Target sequence: MSKTELNEDQRSILKALYKLAEPSGCKAIGEASQLSWRSVMGKMRGLSSQGLVEKPEKGKYIISEKGKEEIS

Starting binder sequence: SLENYSDEEVMEFIYDNFYDFLREKGIIDDVFRIFEEAGGNASEALDKFLELVRKHDSDKARYIRERIERFLRSR

Predicted structure:
């Protein structure tokens, strides 16, 4: 089955969230994905709209079950 | 006064609450550049962001500033 159309930066963000394994802010995600936190923040709206990340609390993100499937 | 706030939390509040307005005005990239060039200086980034909005809609800029100040006071 083909994967969702995600670019490399979006995939790196999902992999970073999976590795962090806890609700994380854009700065921590940026360090883990080798992206600036500002770039991470700019991509979160797209990832969230596709159901690939969730925001359990203000400023913190976690990978969803659908997001895990995209990078498995 | 509004002290001890980060550029990250200001930018997040802006995106959470005003993204559609910023996109409609075509200034999302300008906002990204403002925060990037400020290099972590939150007050500089906020001041430049509000000036950017003021150039497009001065009443909206006043409203947005008040919303951001209220958020920062209540956190």
């Amino acid at each position: 089955m083909s994967k969702t159309e995600l670019n490399e930066d979006q995939r790196s963000i999902l992999k970073a969230l999976y590795k962090l394994a806890e609700p994380s802010g854009c700065k921590a995600i940026g360090e883990a994905s080798q992206l600036s936190w500002r770039s991470v923040m700019g991509k979160m709206r797209g990832l969230s709209s596709q159901g690939l990340v969730e925001k359990p609390e203000k400023g913190k993100y976690i990978i969803s079950e659908k997001g895990k499937e995209e990078i498995s | 006064s509004l002290e001890n706030y980060s550029d990250e939390e200001v930018m997040e509040f802006i995106y959470d609450n005003f993204y559609d307005f910023l996109r409609e005005k075509g200034i999302i990239d300008d906002v990204f550049r403002i925060f990037e060039e400020a290099g972590g200086n939150a007050s500089e980034a906020l001041d430049k962001f509000l000036e950017l909005v003021r150039k497009h809609d001065s009443d909206k800029a006043r409203y947005i500033r008040e919303r951001i100040e209220r958020f920062l006071r209540s956190r």

The target was an archaeal ArnR1-like winged helix-turn-helix domain-containing protein, and the binder was a 75-residue minibinder. The site comprised the target's helical residues Cys26, Lys27, Trp37, Arg38, Met41, Gly42 and Arg45, together with Gly25, Lys55, Lys58, Gly59 and Tyr61 in its loops. All structures came from modeling, and all binding effects were predicted from those models, not measured.

Each design was made from, and compared with, the best one so far, called the incumbent. The first incumbent was the starting binder, which could not be placed reliably on the target. Swaps always refer to binder residues.

## Design 1: Glu12Arg

Glu12Arg reversed a charge in helix 1, at a position with no assignable contacts. Modeling suggested that the binder lost affinity for the target. Its placement remained uncertain, although a cation would plausibly be unwelcome at a site rich in lysine and arginine.

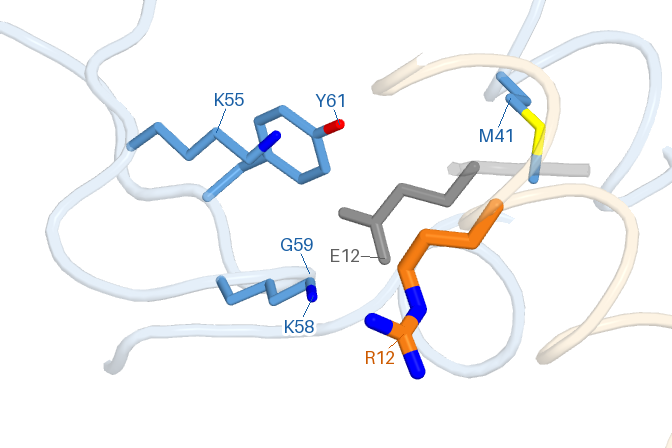
Glu12Arg near target Met41, Lys55, Lys58, Gly59 and Tyr61, with the old side chain gray, the new one orange and target residues blue. Dashes in these pictures mark polar contacts in a single prediction; only those that persist from model to model count as bonds in the text.

## Design 2: Phe35Arg

Phe35Arg replaced an aromatic residue of helix 2 whose partners were likewise undefined. Following the swap, predicted binding was reduced. No reliable pose emerged to explain this, but losing a hydrophobic ring and adding positive charge could both have contributed.

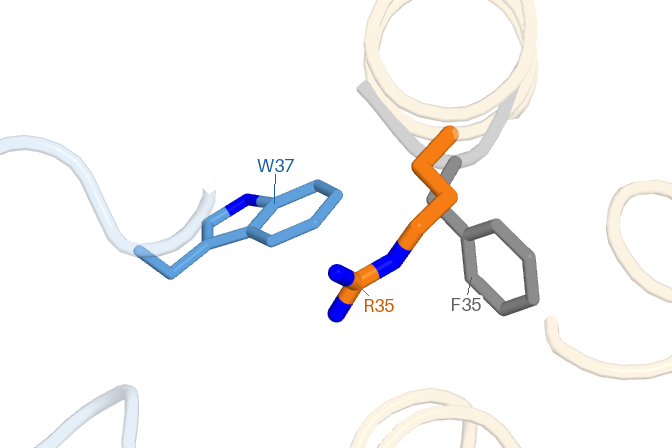
Phe35Arg beside target Trp37, with the old binder laid onto the new pose.

## Design 3: Tyr15Asn and Phe32Gln

Two aromatic residues without established contacts, in helices 1 and 2 respectively, became smaller amides. For this binder, the predicted association was on par with the incumbent. Asn15 grazed target Met41 and Arg45, while Gln32 rested against Ser39. These modest contacts evidently brought no net advantage, and the starting binder was retained.

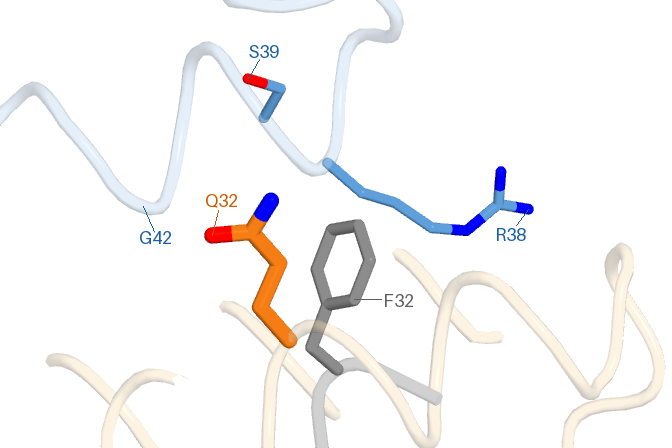
Phe32Gln with target Arg38, Ser39 and Gly42.

## Design 4: Met11Gly and Glu12Lys

These swaps altered adjacent helix 1 residues, neither of which yet had a known partner. The pair was predicted to make the binder bind worse, and its position on the target stayed unresolved. Glycine tends to destabilize helices, and lysine repeated the charge reversal of design 1, so either could have been responsible.

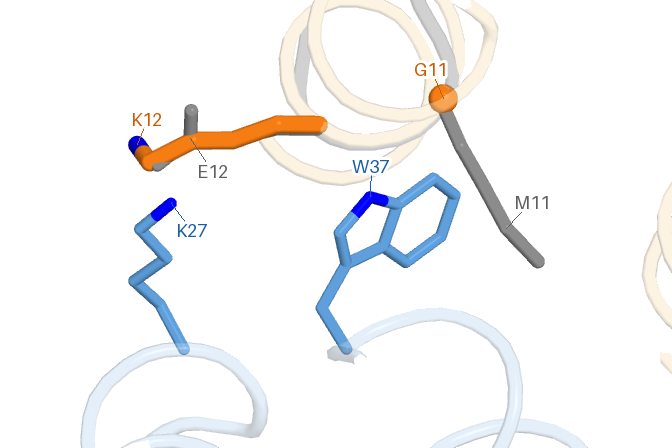
Glu12Lys and Met11Gly with target Lys27 and Trp37, the old binder laid onto the new pose.

## Design 5: Glu12Gln

Glu12Gln removed the charge from the still unplaced Glu12 while preserving its size. Modeling suggested that the binder retained about the same affinity, and the incumbent stood. Gln12 packed against target Met41 and Gly59 and hydrogen-bonded to Tyr61. In this background, position 12 thus appeared to tolerate a neutral polar group better than a positive one.

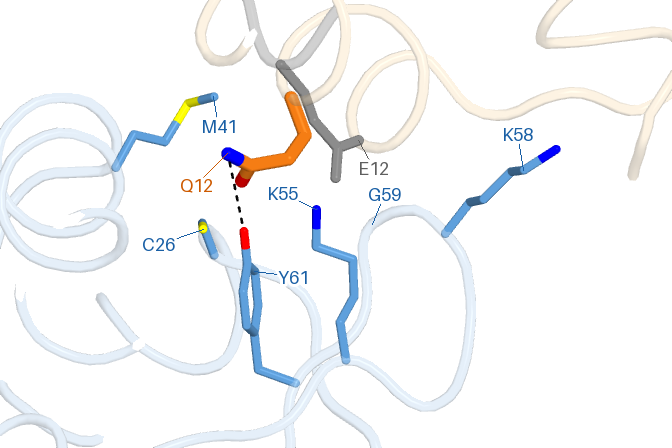
Glu12Gln among target Cys26, Met41, Lys55, Lys58, Gly59 and Tyr61.

## Design 6: Met11Trp and Phe71Gln

Met11Trp added bulk to helix 1 and Phe71Gln removed a ring from helix 4; neither original residue had defined contacts. Following these swaps, computed binding was reduced. The model gave no dependable arrangement of the two chains, leaving the cause open.

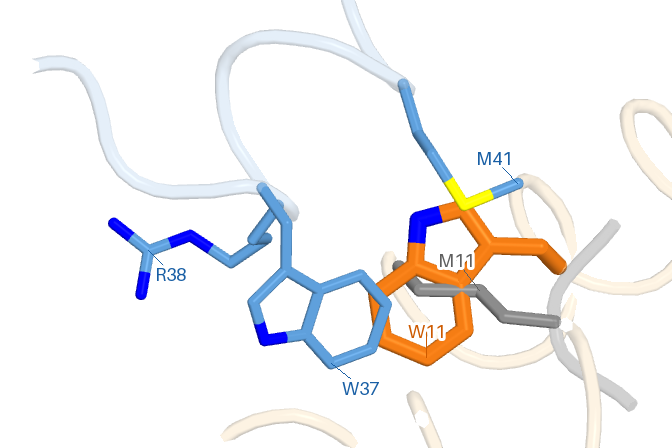
Met11Trp near target Trp37, Arg38 and Met41.

## Design 7: Glu36Gln

Glu36Gln neutralized an acid in helix 2 for which no contact could be assigned. For the binder carrying it, association with the target was predicted to be favored over the starting binder, and it became the incumbent.

The complex now had a defined pose, with Gln36 packed against target Trp37 and the acidic residues of helix 1 near target Lys27 and Lys55. A neutral amide probably costs less than a carboxylate to shield from water beside an indole ring.

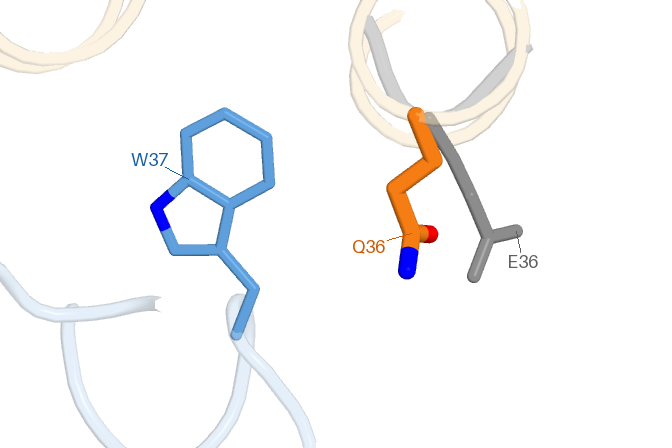
Glu36Gln beside target Trp37, with the old binder laid onto the new pose.

## Design 8: Asp7Ala

Asp7Ala truncated a helix 1 residue that formed a salt bridge with target Lys27. The swap was predicted to make the binder bind far worse, and the pose became unreliable. Alanine generally suits helices and cannot pair with lysine, so the missing salt bridge was the likely cause.

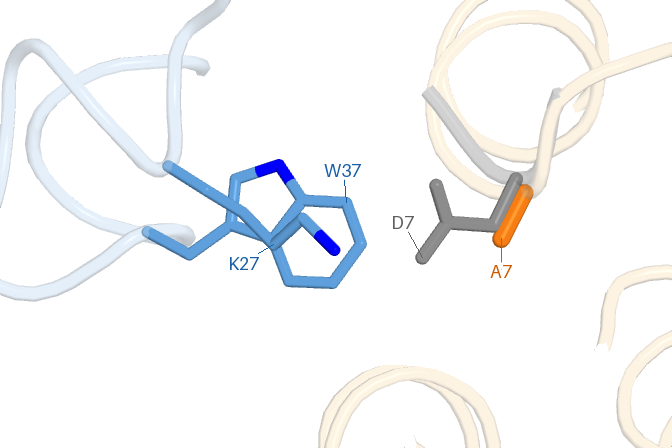
Asp7Ala with target Lys27 and Trp37, the variant laid onto the earlier design's pose.

## Design 9: Glu8Asn and Glu12Arg

In helix 1, Glu8 had packed against target Gly25, Lys27 and Trp37 and hydrogen-bonded to the backbone of Cys26 and Lys27. Glu12 had formed a salt bridge with Lys55 and hydrogen bonds with Tyr61 and the Gly59 backbone. Modeling suggested that, upon both swaps, the binder lost much of its affinity.

No trustworthy pose remained. Asparagine is a weaker hydrogen-bond acceptor than a carboxylate, and arginine could repel Lys55, but the two effects were not separable.

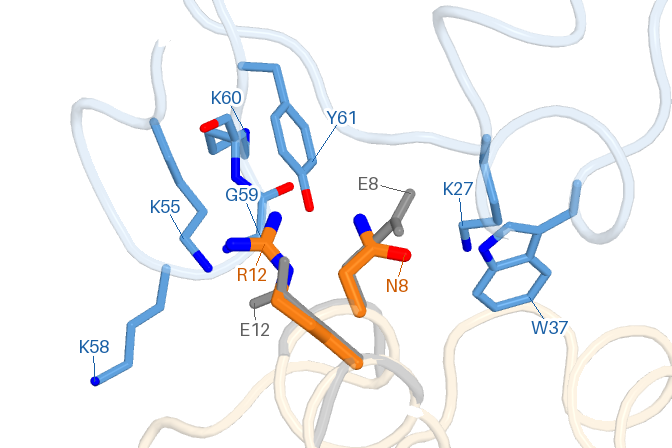
Glu8Asn and Glu12Arg with target Lys27, Trp37, Lys55, Lys58, Gly59, Lys60 and Tyr61, the variant laid onto the earlier design's pose.

## Design 10: Ile28Leu and Gln36Glu

Both swaps lay in helix 2, where Ile28 had packed against target Arg38 and Gln36 against Trp37. Following the pair, predicted binding was reduced.

The binder shifted, leaving Leu28 without a stable partner and Glu36 only brushing Arg38. Binder Asp7 gained packing against Trp37 and a salt bridge with Arg38, and Glu12 reached Met41. However, Glu8 lost its contacts with Gly25 and the Cys26 backbone, and Glu12 its salt bridge with Lys55. Given design 7, the restored charge at position 36 was a plausible contributor.

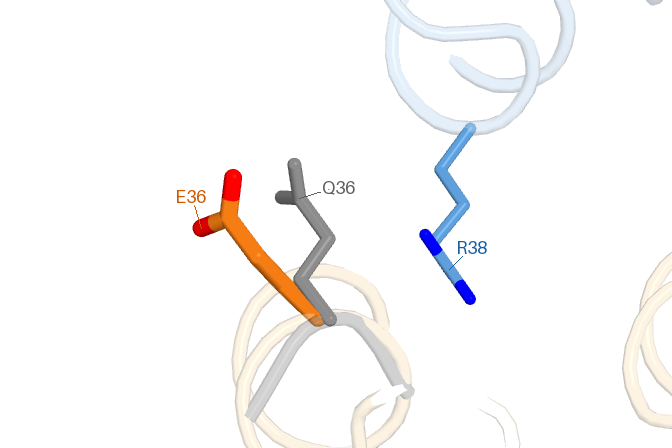
Gln36Glu near target Arg38, with the old binder laid onto the new pose.

## Design 11: Met11Ala and Ile28Leu

Met11 in helix 1 had lain against target Trp37 and Met41, and Ile28 against Arg38. For the binder carrying both swaps, the predicted association was strongly disfavored relative to the incumbent. The binder could no longer be positioned with confidence. Alanine may have left a hydrophobic gap where methionine had been, though its effect was not isolated.

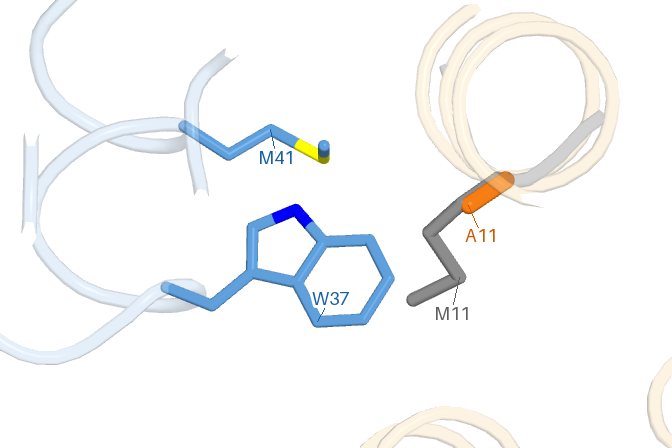
Met11Ala with target Trp37 and Met41, the variant laid onto the earlier design's pose.

## Design 12: Glu8Asp and Ile28Leu

Glu8Asp shortened the acid that met target Gly25, Trp37 and the Cys26–Lys27 backbone, while Ile28Leu moved the branch point of the side chain against Arg38. Together they were predicted to make the binder bind far better, and this design became the incumbent.

Asp8 kept the Gly25 packing and backbone hydrogen bonds and added a hydrogen bond to Trp37. Leu28 still packed against Arg38. Binder Asp7 now packed against Trp37 and Asp29 against Arg38, although binder Arg23 came near the like charge of Arg38. The shorter acid may have allowed a closer fit, but neither swap was tested alone.

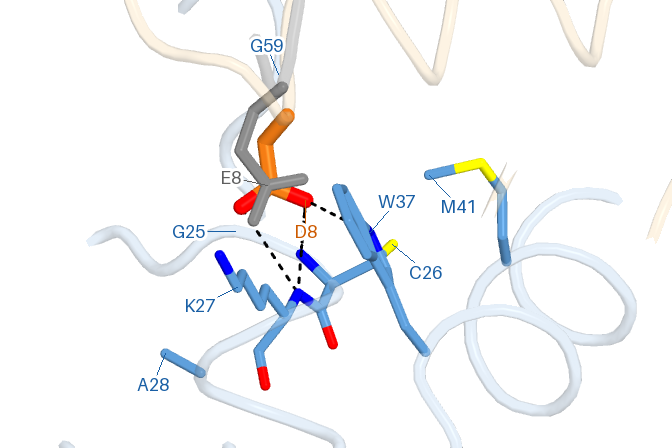
Glu8Asp among target Gly25, Cys26, Lys27, Ala28, Trp37, Met41 and Gly59.

## Design 13: Asp7Ala and Leu50Tyr

Asp7 now both paired with target Lys27 and packed against Trp37, whereas Leu50 in helix 3 had no persistent target contact. Modeling suggested that, upon these swaps, affinity fell sharply.

Ala7 only skimmed Trp37, and Tyr50 found no steady partner. Neighboring Asp8 lost its Gly25 packing and its hydrogen bonds to Trp37 and the Cys26 backbone. Together with design 8, this suggested that Asp7 helped seat this end of helix 1, although Tyr50 may also have mattered.

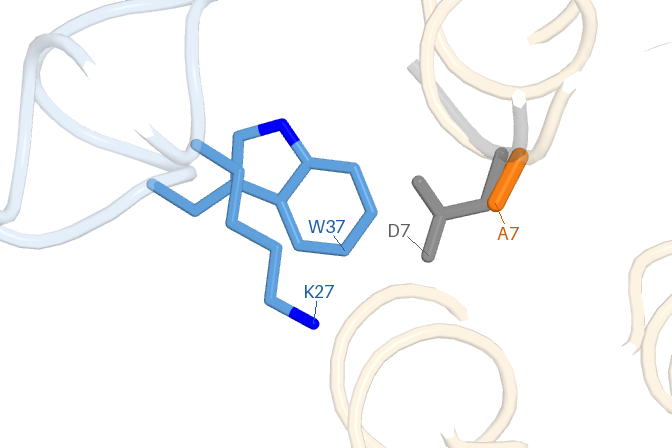
Asp7Ala beside target Lys27 and Trp37.

## Design 14: Phe32Tyr

Phe32Tyr added a hydroxyl to the helix 2 ring that nestled against target Trp37, Arg38 and Met41. Following the swap, predicted binding was greatly reduced, and the pose was no longer well defined. The hydroxyl probably lacked room or a polar partner there. Glutamine had been tolerated in design 3, but alongside another swap and before this interface was established.

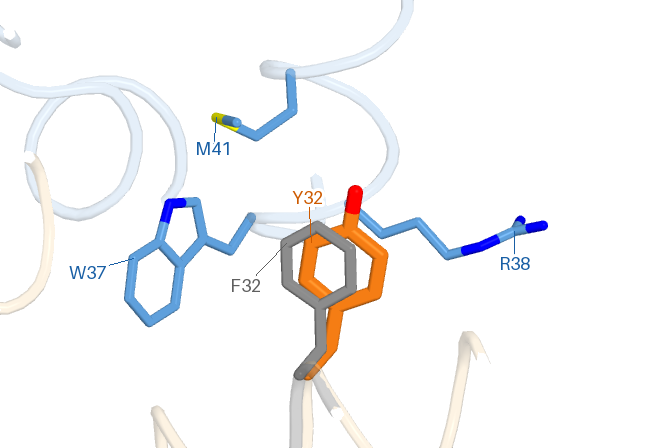
Phe32Tyr with target Trp37, Arg38 and Met41.

## Design 15: Glu12Val and Asp29Tyr

Glu12 had engaged target Lys55, Tyr61 and the Gly59 backbone, while Asp29 in helix 2 had packed against Arg38 and formed a salt bridge with it. For the binder carrying both swaps, computed association was heavily disfavored relative to the incumbent. No credible placement was found. Neither replacement can form a salt bridge, so either or both may have loosened the interface.

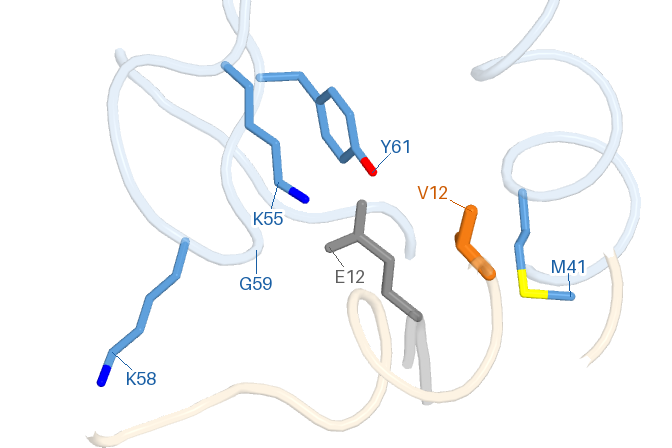
Glu12Val near target Met41, Lys55, Lys58, Gly59 and Tyr61.

## Design 16: Phe35Pro

Phe35Pro replaced a helix 2 ring that lay against target Trp37. The swap was predicted to make the binder bind far worse, with no settled pose. Proline probably distorted the helix, and, like arginine in design 2, it also removed an aromatic partner for Trp37.

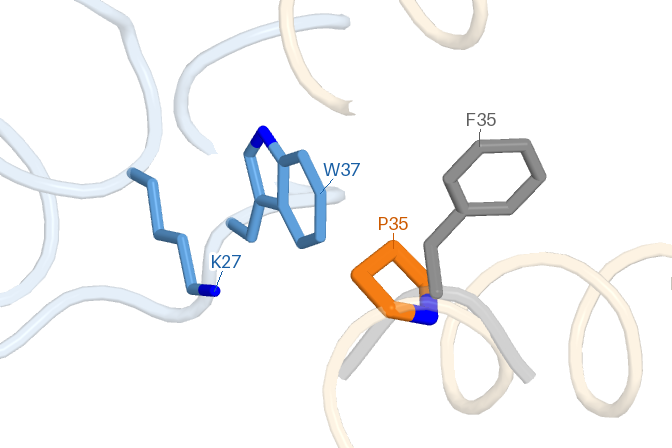
Phe35Pro with target Lys27 and Trp37, the variant laid onto the earlier design's pose.

## Design 17: Leu28Tyr and Asp29Tyr

Leu28 and Asp29 had both packed against target Arg38, with Asp29 also pairing with its charge. Modeling suggested that, upon swapping both for tyrosine, the binder suffered a large loss of affinity. Its placement became uncertain. Tyrosine can stack with arginine, but here crowding or the missing salt bridge presumably outweighed any such benefit.

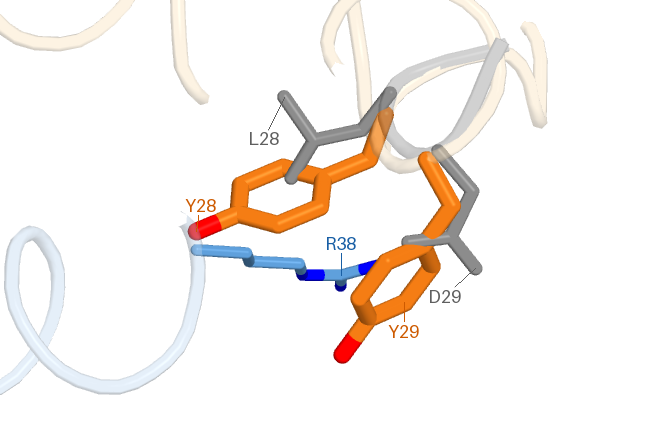
Asp29Tyr and Leu28Tyr near target Arg38, the variant laid onto the earlier design's pose.

## Design 18: Ala42Asn

Ala42Asn introduced an amide in helix 3, at a position with no lasting target contact. Following the swap, predicted binding was enhanced, and the design became the incumbent. Asn42 also stayed clear of the target, and binder Phe71 lost its packing against target Lys58. The contacts therefore did not explain the gain.

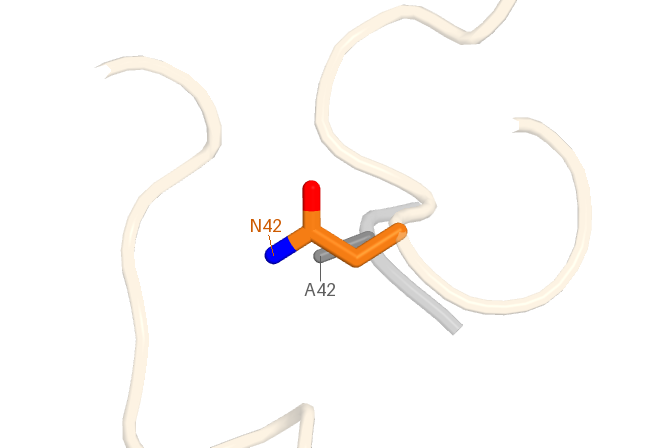
Ala42Asn, with no target residue close enough to be drawn.

## The resulting binder

Design 18 was the best overall, carrying Glu8Asp, Ile28Leu, Glu36Gln and Ala42Asn. It was predicted to bind far better than the starting binder, through a confidently modeled interface.

Final binder sequence: SLENYSDDEVMEFIYDNFYDFLREKGILDDVFRIFQEAGGNNSEALDKFLELVRKHDSDKARYIRERIERFLRSR

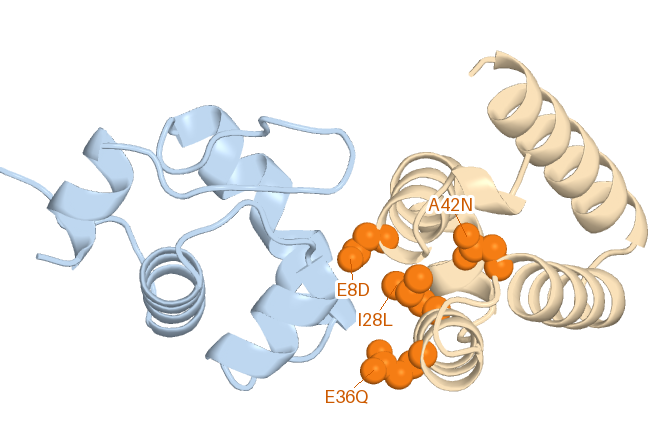
The whole final complex, with the target pale blue, the binder pale orange and side chains that differ from the start as orange spheres.

## What the target favored

The predictions favored a binder that surrounded target Trp37 and Met41 with mostly nonpolar side chains and met the nearby basic residues with acids. Helices 1 and 2 carried the interface.

Among the acids, binder Asp7 paired with target Lys27 and had the clearest support from a single swap. Asp8 accepted hydrogen bonds from Trp37 and the Cys26–Lys27 backbone, and was preferred to glutamate when introduced with Leu28. Glu12 engaged Lys55 and Tyr61, and Asp29 paired with Arg38. Binder Asp16, which paired with Arg45, and Glu9, which packed against Lys58, were never varied.

For packing, the models favored keeping binder Met11, Phe32 and Phe35 against target Trp37, with Leu28 against Arg38 and Tyr15 against Met41 and Gly42. Position 36, also against Trp37, did better as a neutral amide, so added negative charge was not helpful everywhere.

The predictions argued against alanine at position 7, positive charge at 12, tyrosine at 32, and arginine or proline at 35. Shrinking or enlarging Met11 and placing tyrosine at 28 or 29 also appeared unfavorable, though only in combination with other swaps.